Interviewer: The target is the bactofilin CcmA from Paracoccaceae, possibly just one domain of it: MSNSSPAGKSVLASDLKITGDIVSKGSIEVMGEIDGSITADSVIVSHEGNVKGTIAAKTVDMRGSMNGKVDSGTLTLRSAAQVTAEVVYTTLSIESGAQVEGSFKIKKA

The starting design is a 69-residue minibinder: SGPQEVIFLKNEREFEEYLAYLRRQGYRLERNSKKEEFKVYAAVKGNWLINVIWEKGELPQVLIQERPQ

Predicted structure:
């Protein structure tokens, strides 16, 4: 029996180091190191994940490290997150324990 | 309306007064940031999470949400 997965989900494994631009219409889970840009519908940066550059997505679940810029609809910074970024967002949640520096600007609806 | 309410405060003095108010109301506050020109707090009481954000030159923001336990 052959079944296709629904819209794409990409997992960037913890031993991966990518320099460049990543574009997806679906979801990306970052467990490794990215230096560049990520454009997707949904991005999860796992606690071992490390992104330098930009993330643009409708939803971002940040559990790891980010340095650069984030442009999101919904952004959640979890308790282990370490974020140094210029951030624009529609909805933002910053859990206790998250370490943040930079700027946070709400998007006008 | 959405699940998060957003309130803008008028200035840094109101930002500090709001933090003091949250403490008097029993919220546990933890600061998420280190630099003097950028202050971010997470205030937690029960299921409530309130983020209070001040950046030099900008109106402070209060982001209020209730989360399930």
């Amino acid at each position: 029996m052959s079944n296709s997965s629904p819209a794409g989900k990409s997992v960037l494994a913890s031993d991966l180091k990518i320099t460049g631009d990543i574009v997806s219409k679906g979801s990306i889970e970052v467990m490794g190191e990215i230096d560049g840009s990520i454009t997707a519908d949904s991005v999860i940066v796992s606690h071992e994940g490390n992104v330098k550059g930009t993330i643009a997505a409708k939803t971002v679940d940040m559990r790891g490290s980010m340095n650069g810029k984030v442009d999101s609809g919904t952004l959640t910074l979890r308790s282990a997150a370490q974020v140094t970024a210029e951030v624009v967002y529609t909805t933002l949640s910053i859990e206790s324990g998250a370490q943040v520096e930079g700027s946070f600007k709400i998007k006008k609806a | 309306s959405g699940p998060q309410e957003v309130i803008f405060l008028k200035n840094e003095r109101e930002f500090e007064e709001y933090l003091a108010y949250l403490r008097r109301q029993g919220y546990r506050l933890e600061r998420n940031s280190k630099k003097e020109e950028f202050k971010v707090y997470a205030a937690v009481k029960g299921n409530w999470l309130i983020n209070v954000i001040w950046e030099k030159g900008e109106l402070p923001q209060v982001l209020i949400q209730e989360r399930p336990q």

Where does it sit?

Designer: Along the target's Y89 to I106, where strands flank a loop running from E95 to A98. The binder's F38 lies across the target's V100 to F104, while its Q4, N32, N51 and Q61 hydrogen-bond to the target's backbone. Its E55 and E58 form salt bridges with the target's K105. All the structures and effects here come from prediction, not measurement, and real binding may differ.

Interviewer: The first trial changes the binder's G to Y at position 2 and N to L at position 32. What happens?

Designer: Predicted affinity is higher, and this becomes the incumbent, the design that further changes build on. In a binder loop, L32 gives up the asparagine's hydrogen bonds to the backbone of the target's E95 and A98. It rests against the target's I94 and A98 and keeps the backbone bond to V100. That nonpolar patch plausibly suits leucine, and Y2 makes no lasting contact, but neither change is tested alone.

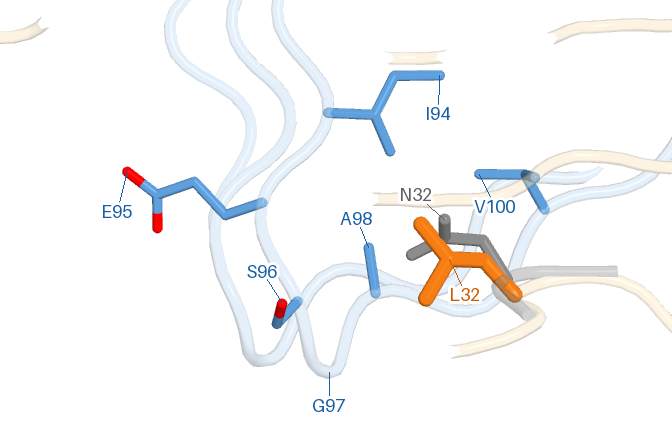
N to L at binder position 32 near the target's I94, A98 and V100, with the old side chain gray, the new one orange and target residues blue. Throughout, dashed lines are the polar contacts of just the one model drawn; only those that persist from model to model count as bonds in the text.

Interviewer: What about F to Y at position 38?

Designer: That lowers predicted affinity, so the incumbent stays. From the binder's third strand, phenylalanine covers the target's V100 through F104, whereas tyrosine holds only G102. The added hydroxyl may be hard to accommodate where a plain ring lies flat.

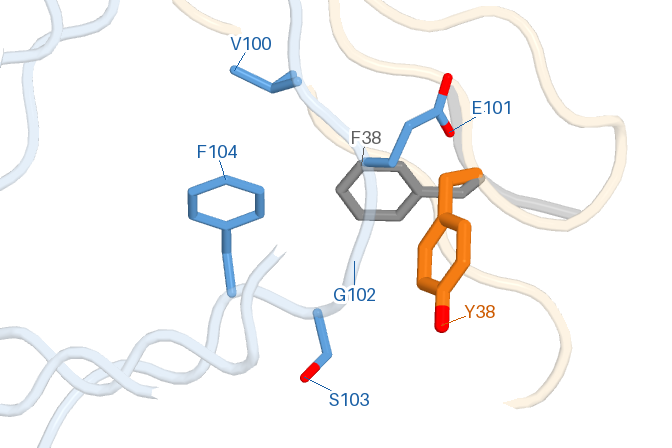
F to Y at binder position 38, with the target's V100 to F104.

Interviewer: And N to Q at position 51?

Designer: Predicted affinity is far lower, and the change is dropped. N51, on the binder's fourth strand, touches the target's I94 and hydrogen-bonds to its backbone. With glutamine, the complex has no reliable predicted arrangement, so its contacts can't be read. Perhaps the extra carbon pushes the amide past its partner.

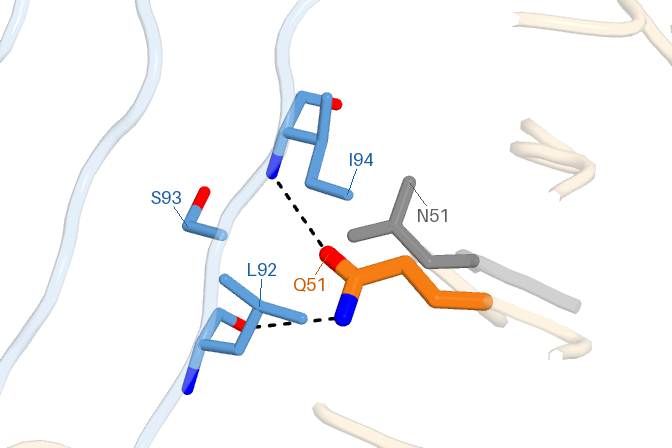
N to Q at binder position 51, beside the target's L92, S93 and I94.

Interviewer: How does Q to S at position 61 fare?

Designer: Predicted affinity is about the same, and the incumbent keeps its glutamine. On the binder's fifth strand, Q61 hydrogen-bonds to the target's Y89 and the backbone of F104, while serine only grazes Y89. Those bonds seem to add little, perhaps because water can replace them.

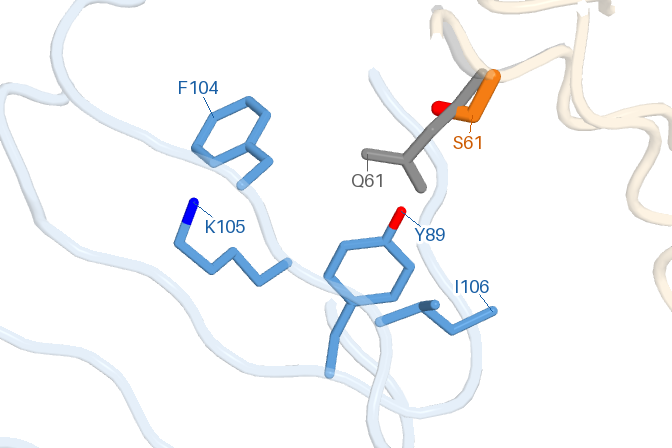
Q to S at binder position 61, with the target's Y89 and F104 to I106.

Interviewer: Suppose F to H at position 38 comes with E to F at position 58.

Designer: The pair is rejected, with much lower predicted affinity. H38 hydrogen-bonds to the backbone of the target's G102 but loses the rest of phenylalanine's footprint. F58 leans on the target's K105 in place of a salt bridge. Elsewhere, the binder's R67 pairs with the target's E95 but nears the like-charged R78. The lost coverage at 38 echoes the tyrosine result, though the two changes aren't separated.

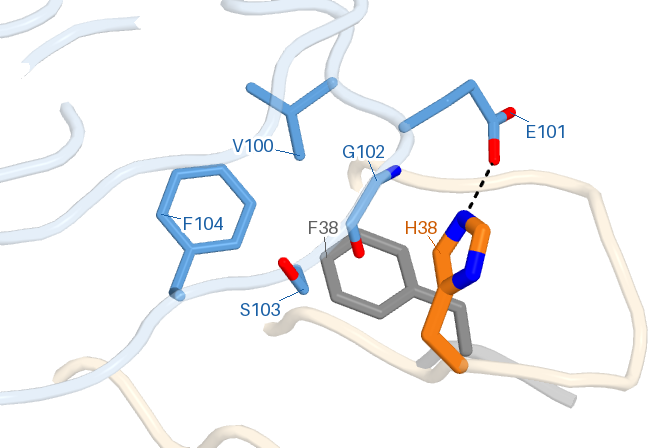
F to H at binder position 38, against the target's V100 to F104.

Interviewer: Now take F to Y at position 38 with E to R at position 55.

Designer: Predicted affinity is far lower, so neither is kept. Y38 again holds only the target's G102. R55 hydrogen-bonds to the target's S103, but both salt bridges to K105 disappear, and the binder's S33 and V40 leave the target's V100. The drop exceeds that for tyrosine alone, suggesting an added cost from placing a positive charge near the lysine.

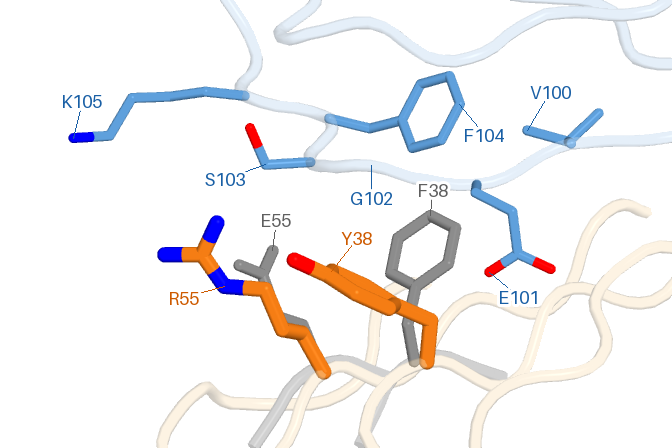
F to Y at binder position 38 and E to R at position 55, with the target's V100 to K105.

Interviewer: What does L to I at position 63 do?

Designer: It leaves predicted affinity essentially unchanged and isn't adopted. On the binder's fifth strand, leucine touches the target's L92, and isoleucine touches Y89 as well. Meanwhile the binder's E55 loses its bridge to the target's K105. Either nonpolar shape appears to serve.

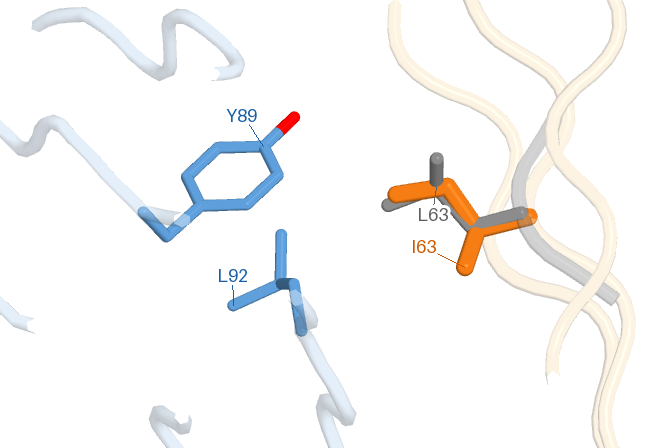
L to I at binder position 63, beside the target's Y89 and L92.

Interviewer: And Q to E at position 4?

Designer: Lower predicted affinity rules that out. Both residues lie against the target's T91, but only glutamine hydrogen-bonds to the backbone of L92. Its amide can donate a hydrogen bond and a charged glutamate cannot, which may explain the loss. A new bond from the binder's Q65 to that backbone apparently doesn't compensate.

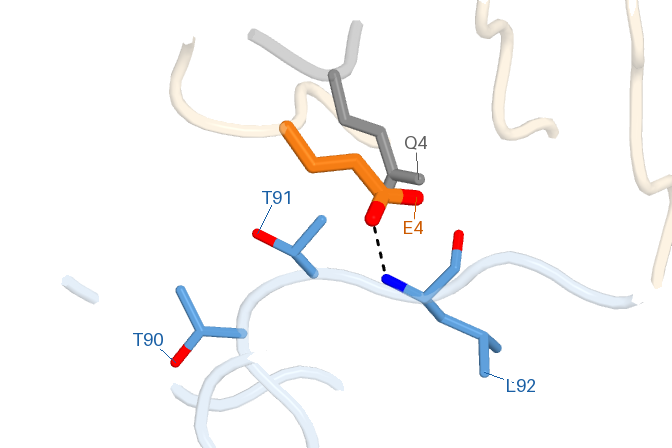
Q to E at binder position 4, near the target's T90, T91 and L92.

Interviewer: Next is A to V at position 42.

Designer: Predicted affinity is higher, making this the new incumbent. Alanine, on the binder's third strand, only brushes the target's I94, E95 and S96. Valine sits firmly against S96. It probably fills a small gap, and its branched shape is also well suited to a strand.

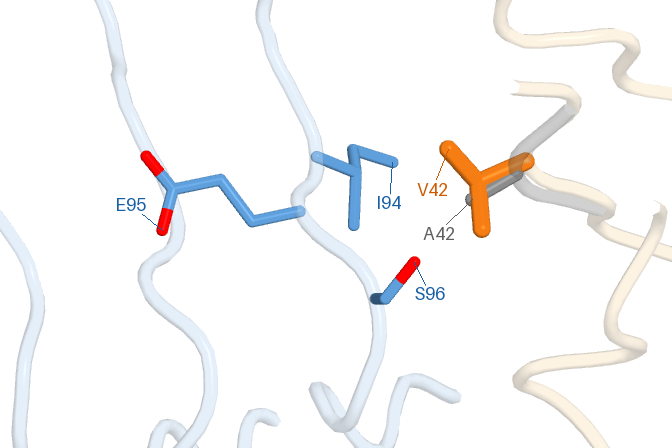
A to V at binder position 42, facing the target's I94, E95 and S96.

Interviewer: What comes of L to E at position 32?

Designer: Far lower predicted affinity, so leucine stays. E32 keeps the backbone bond to the target's V100, but leaves I94 and A98 for S96 and G97. It hydrogen-bonds to the G97 backbone, while the binder's E30 loses its own bond there. Glutamate seems to abandon the nonpolar patch and compete with an acidic neighbor.

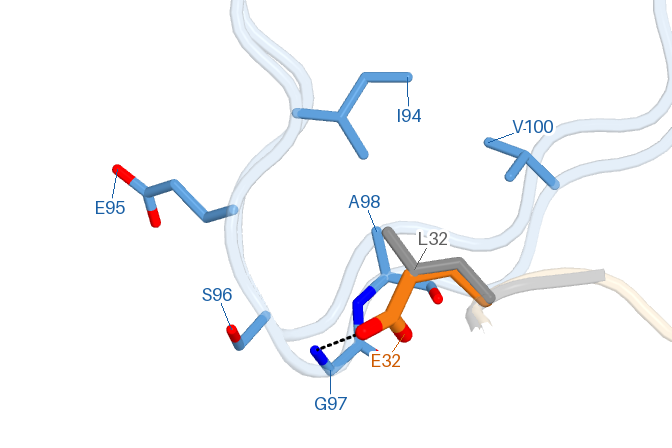
L to E at binder position 32, with the target's I94 to A98 and V100.

Interviewer: How about E to A at position 30 with F to S at position 38?

Designer: Predicted affinity ends up much lower, and both are discarded. In the incumbent, E30 touches the target's S96 and bonds to the G97 backbone, while F38 spans V100 to F104. The variant can't be placed on the target with any certainty. Removing the ring is a plausible cause, but E30 may matter too.

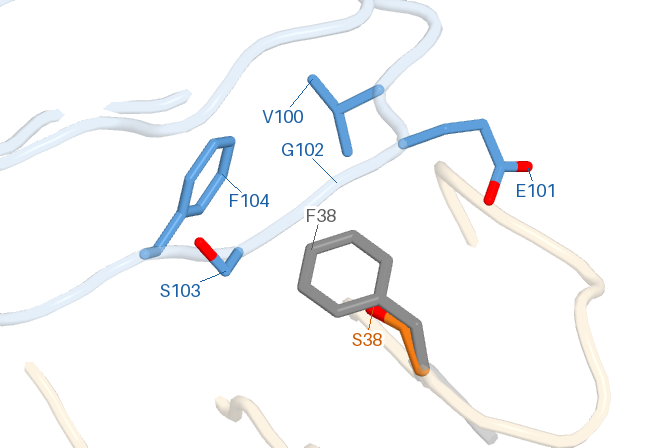
F to S at binder position 38, with the variant laid onto the earlier design's pose beside the target's V100 to F104.

Interviewer: And E to M at position 58?

Designer: There is no real difference in predicted affinity, and the incumbent stands. This binder loop residue trades its salt bridge with the target's K105 for simple contact with that lysine. Either the bridge is worth little or the new contact replaces it.

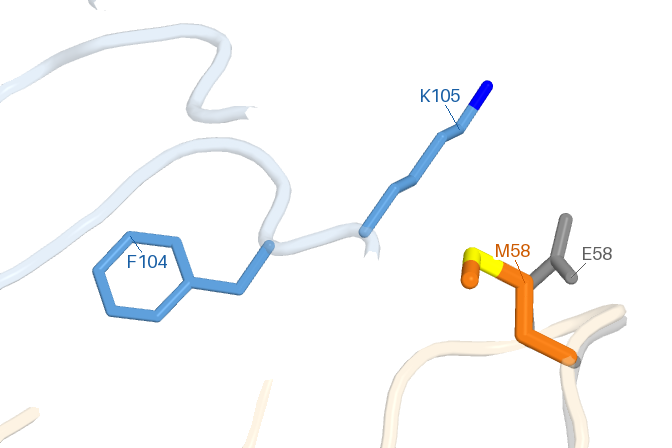
E to M at binder position 58, near the target's F104 and K105.

Interviewer: Another trial combines V to A at position 42 with N to D at position 51.

Designer: That gives far lower predicted affinity and is set aside. A42 loses valine's snug contact with the target's S96. D51 still touches the target's I94 and bonds to its backbone, so its contacts reveal no defect. Yet the loss looks larger than valine's earlier gain, hinting that a charge at 51 is costly too.

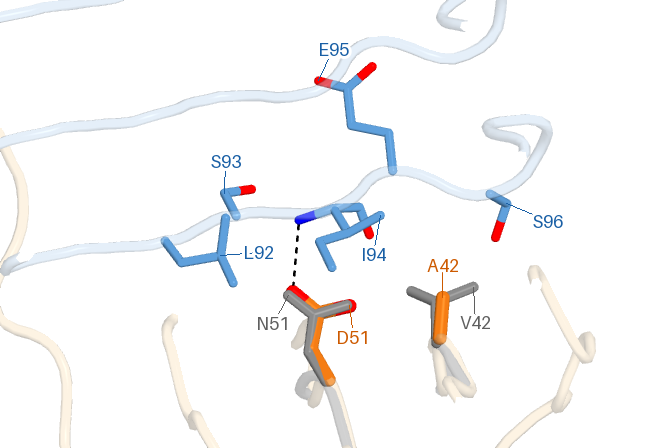
N to D at binder position 51 and V to A at position 42, along the target's L92 to S96.

Interviewer: What about E to V at position 58?

Designer: Predicted affinity holds about level, so glutamate remains. Valine loses the bridge to the target's K105 and makes no persistent contact instead. Together with methionine, that suggests the bridge from 58 is dispensable.

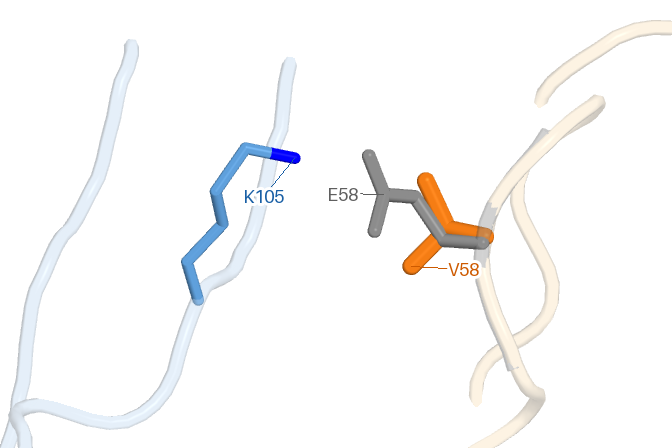
E to V at binder position 58, with the target's K105.

Interviewer: And E to D at position 58 with Q to M at position 65?

Designer: Predicted affinity is again much the same, and neither is carried forward. D58 preserves the bridge to the target's K105, and M65 lies against the target's S93 as glutamine does. The binder's E55 gains a hydrogen bond to the target's S103, with no evident benefit.

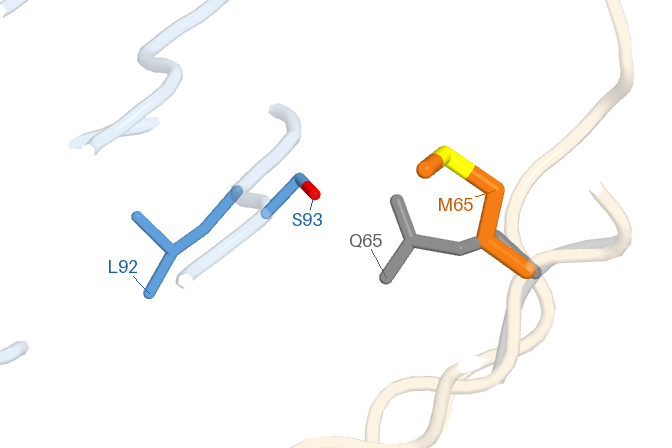
Q to M at binder position 65, beside the target's L92 and S93.

Interviewer: Consider V to A at position 6 with F to Y at position 38.

Designer: The incumbent stays, because predicted affinity is far lower. On the binder's first strand, valine meets the target's I106, which alanine hardly reaches. Y38 once more holds only the target's G102, and the binder's S33 slips off V100. Tyrosine alone is unfavorable in the earlier incumbent, and the lost nonpolar contact at 6 probably compounds that.

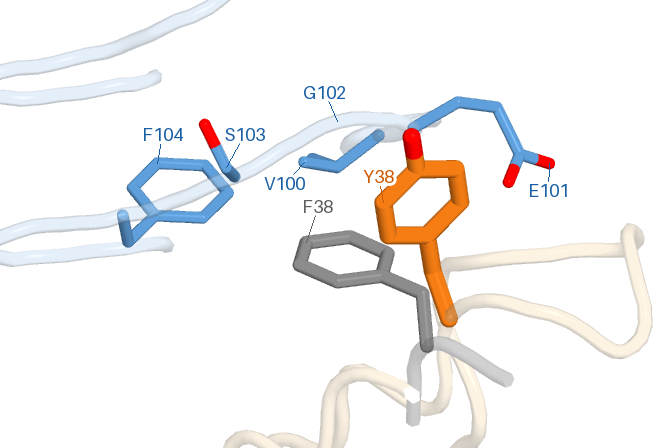
F to Y at binder position 38, alongside the target's V100 to F104.

Interviewer: What happens with V to R at position 42 and L to I at position 63?

Designer: Predicted affinity is much lower, and both are left out. I63 retains the target's Y89 and L92. R42 reaches the target's E95 and S96 and bonds to the I94 backbone, but the binder's N51 loses its bond there and L32 loses the target's A98. Since isoleucine alone is neutral earlier, the likelier cause is the bulky arginine displacing its neighbors.

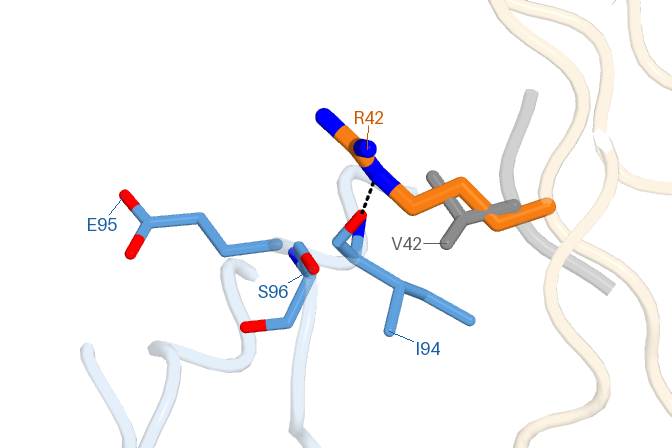
V to R at binder position 42, against the target's I94, E95 and S96.

Interviewer: Which design comes out best overall?

Designer: The one carrying G to Y at position 2, N to L at position 32 and A to V at position 42. Its predicted affinity is far higher than the starting design's, and its interface is modelled with confidence.

Its sequence is: SYPQEVIFLKNEREFEEYLAYLRRQGYRLERLSKKEEFKVYVAVKGNWLINVIWEKGELPQVLIQERPQ

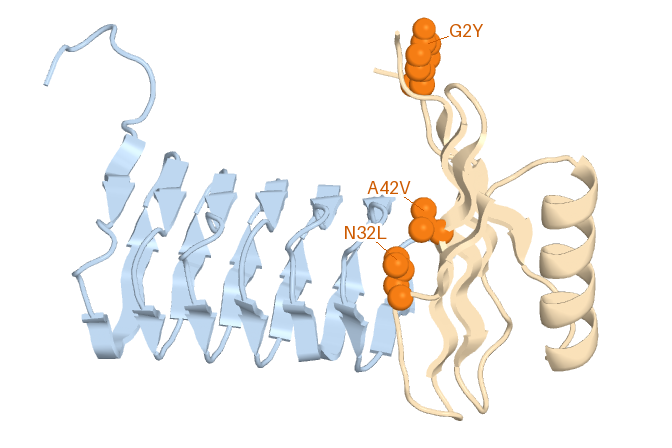
The final complex, with the target pale blue, the binder pale orange and side chains that differ from the start as orange spheres.

Interviewer: So what does this target want from a binder?

Designer: The predictions favor phenylalanine at binder position 38 across the target's V100 to F104, leucine at 32 against I94 and A98, and a compact valine at 42 against S96. They favor neutral amides for the target's backbone, asparagine at 51 for I94 and glutamine at 4 for L92. Valine at 6 and glutamate at 55 look worth keeping, though that evidence comes from paired changes. Binder positions 58, 61, 63 and 65 appear more tolerant.

The predictions argue against polar replacements at 38, acids at 4 or 32, a longer side chain at 51 and, less directly, an acid at 51 or arginine at 42 or 55. At this site, a new hydrogen bond is not expected to make up for lost nonpolar contact.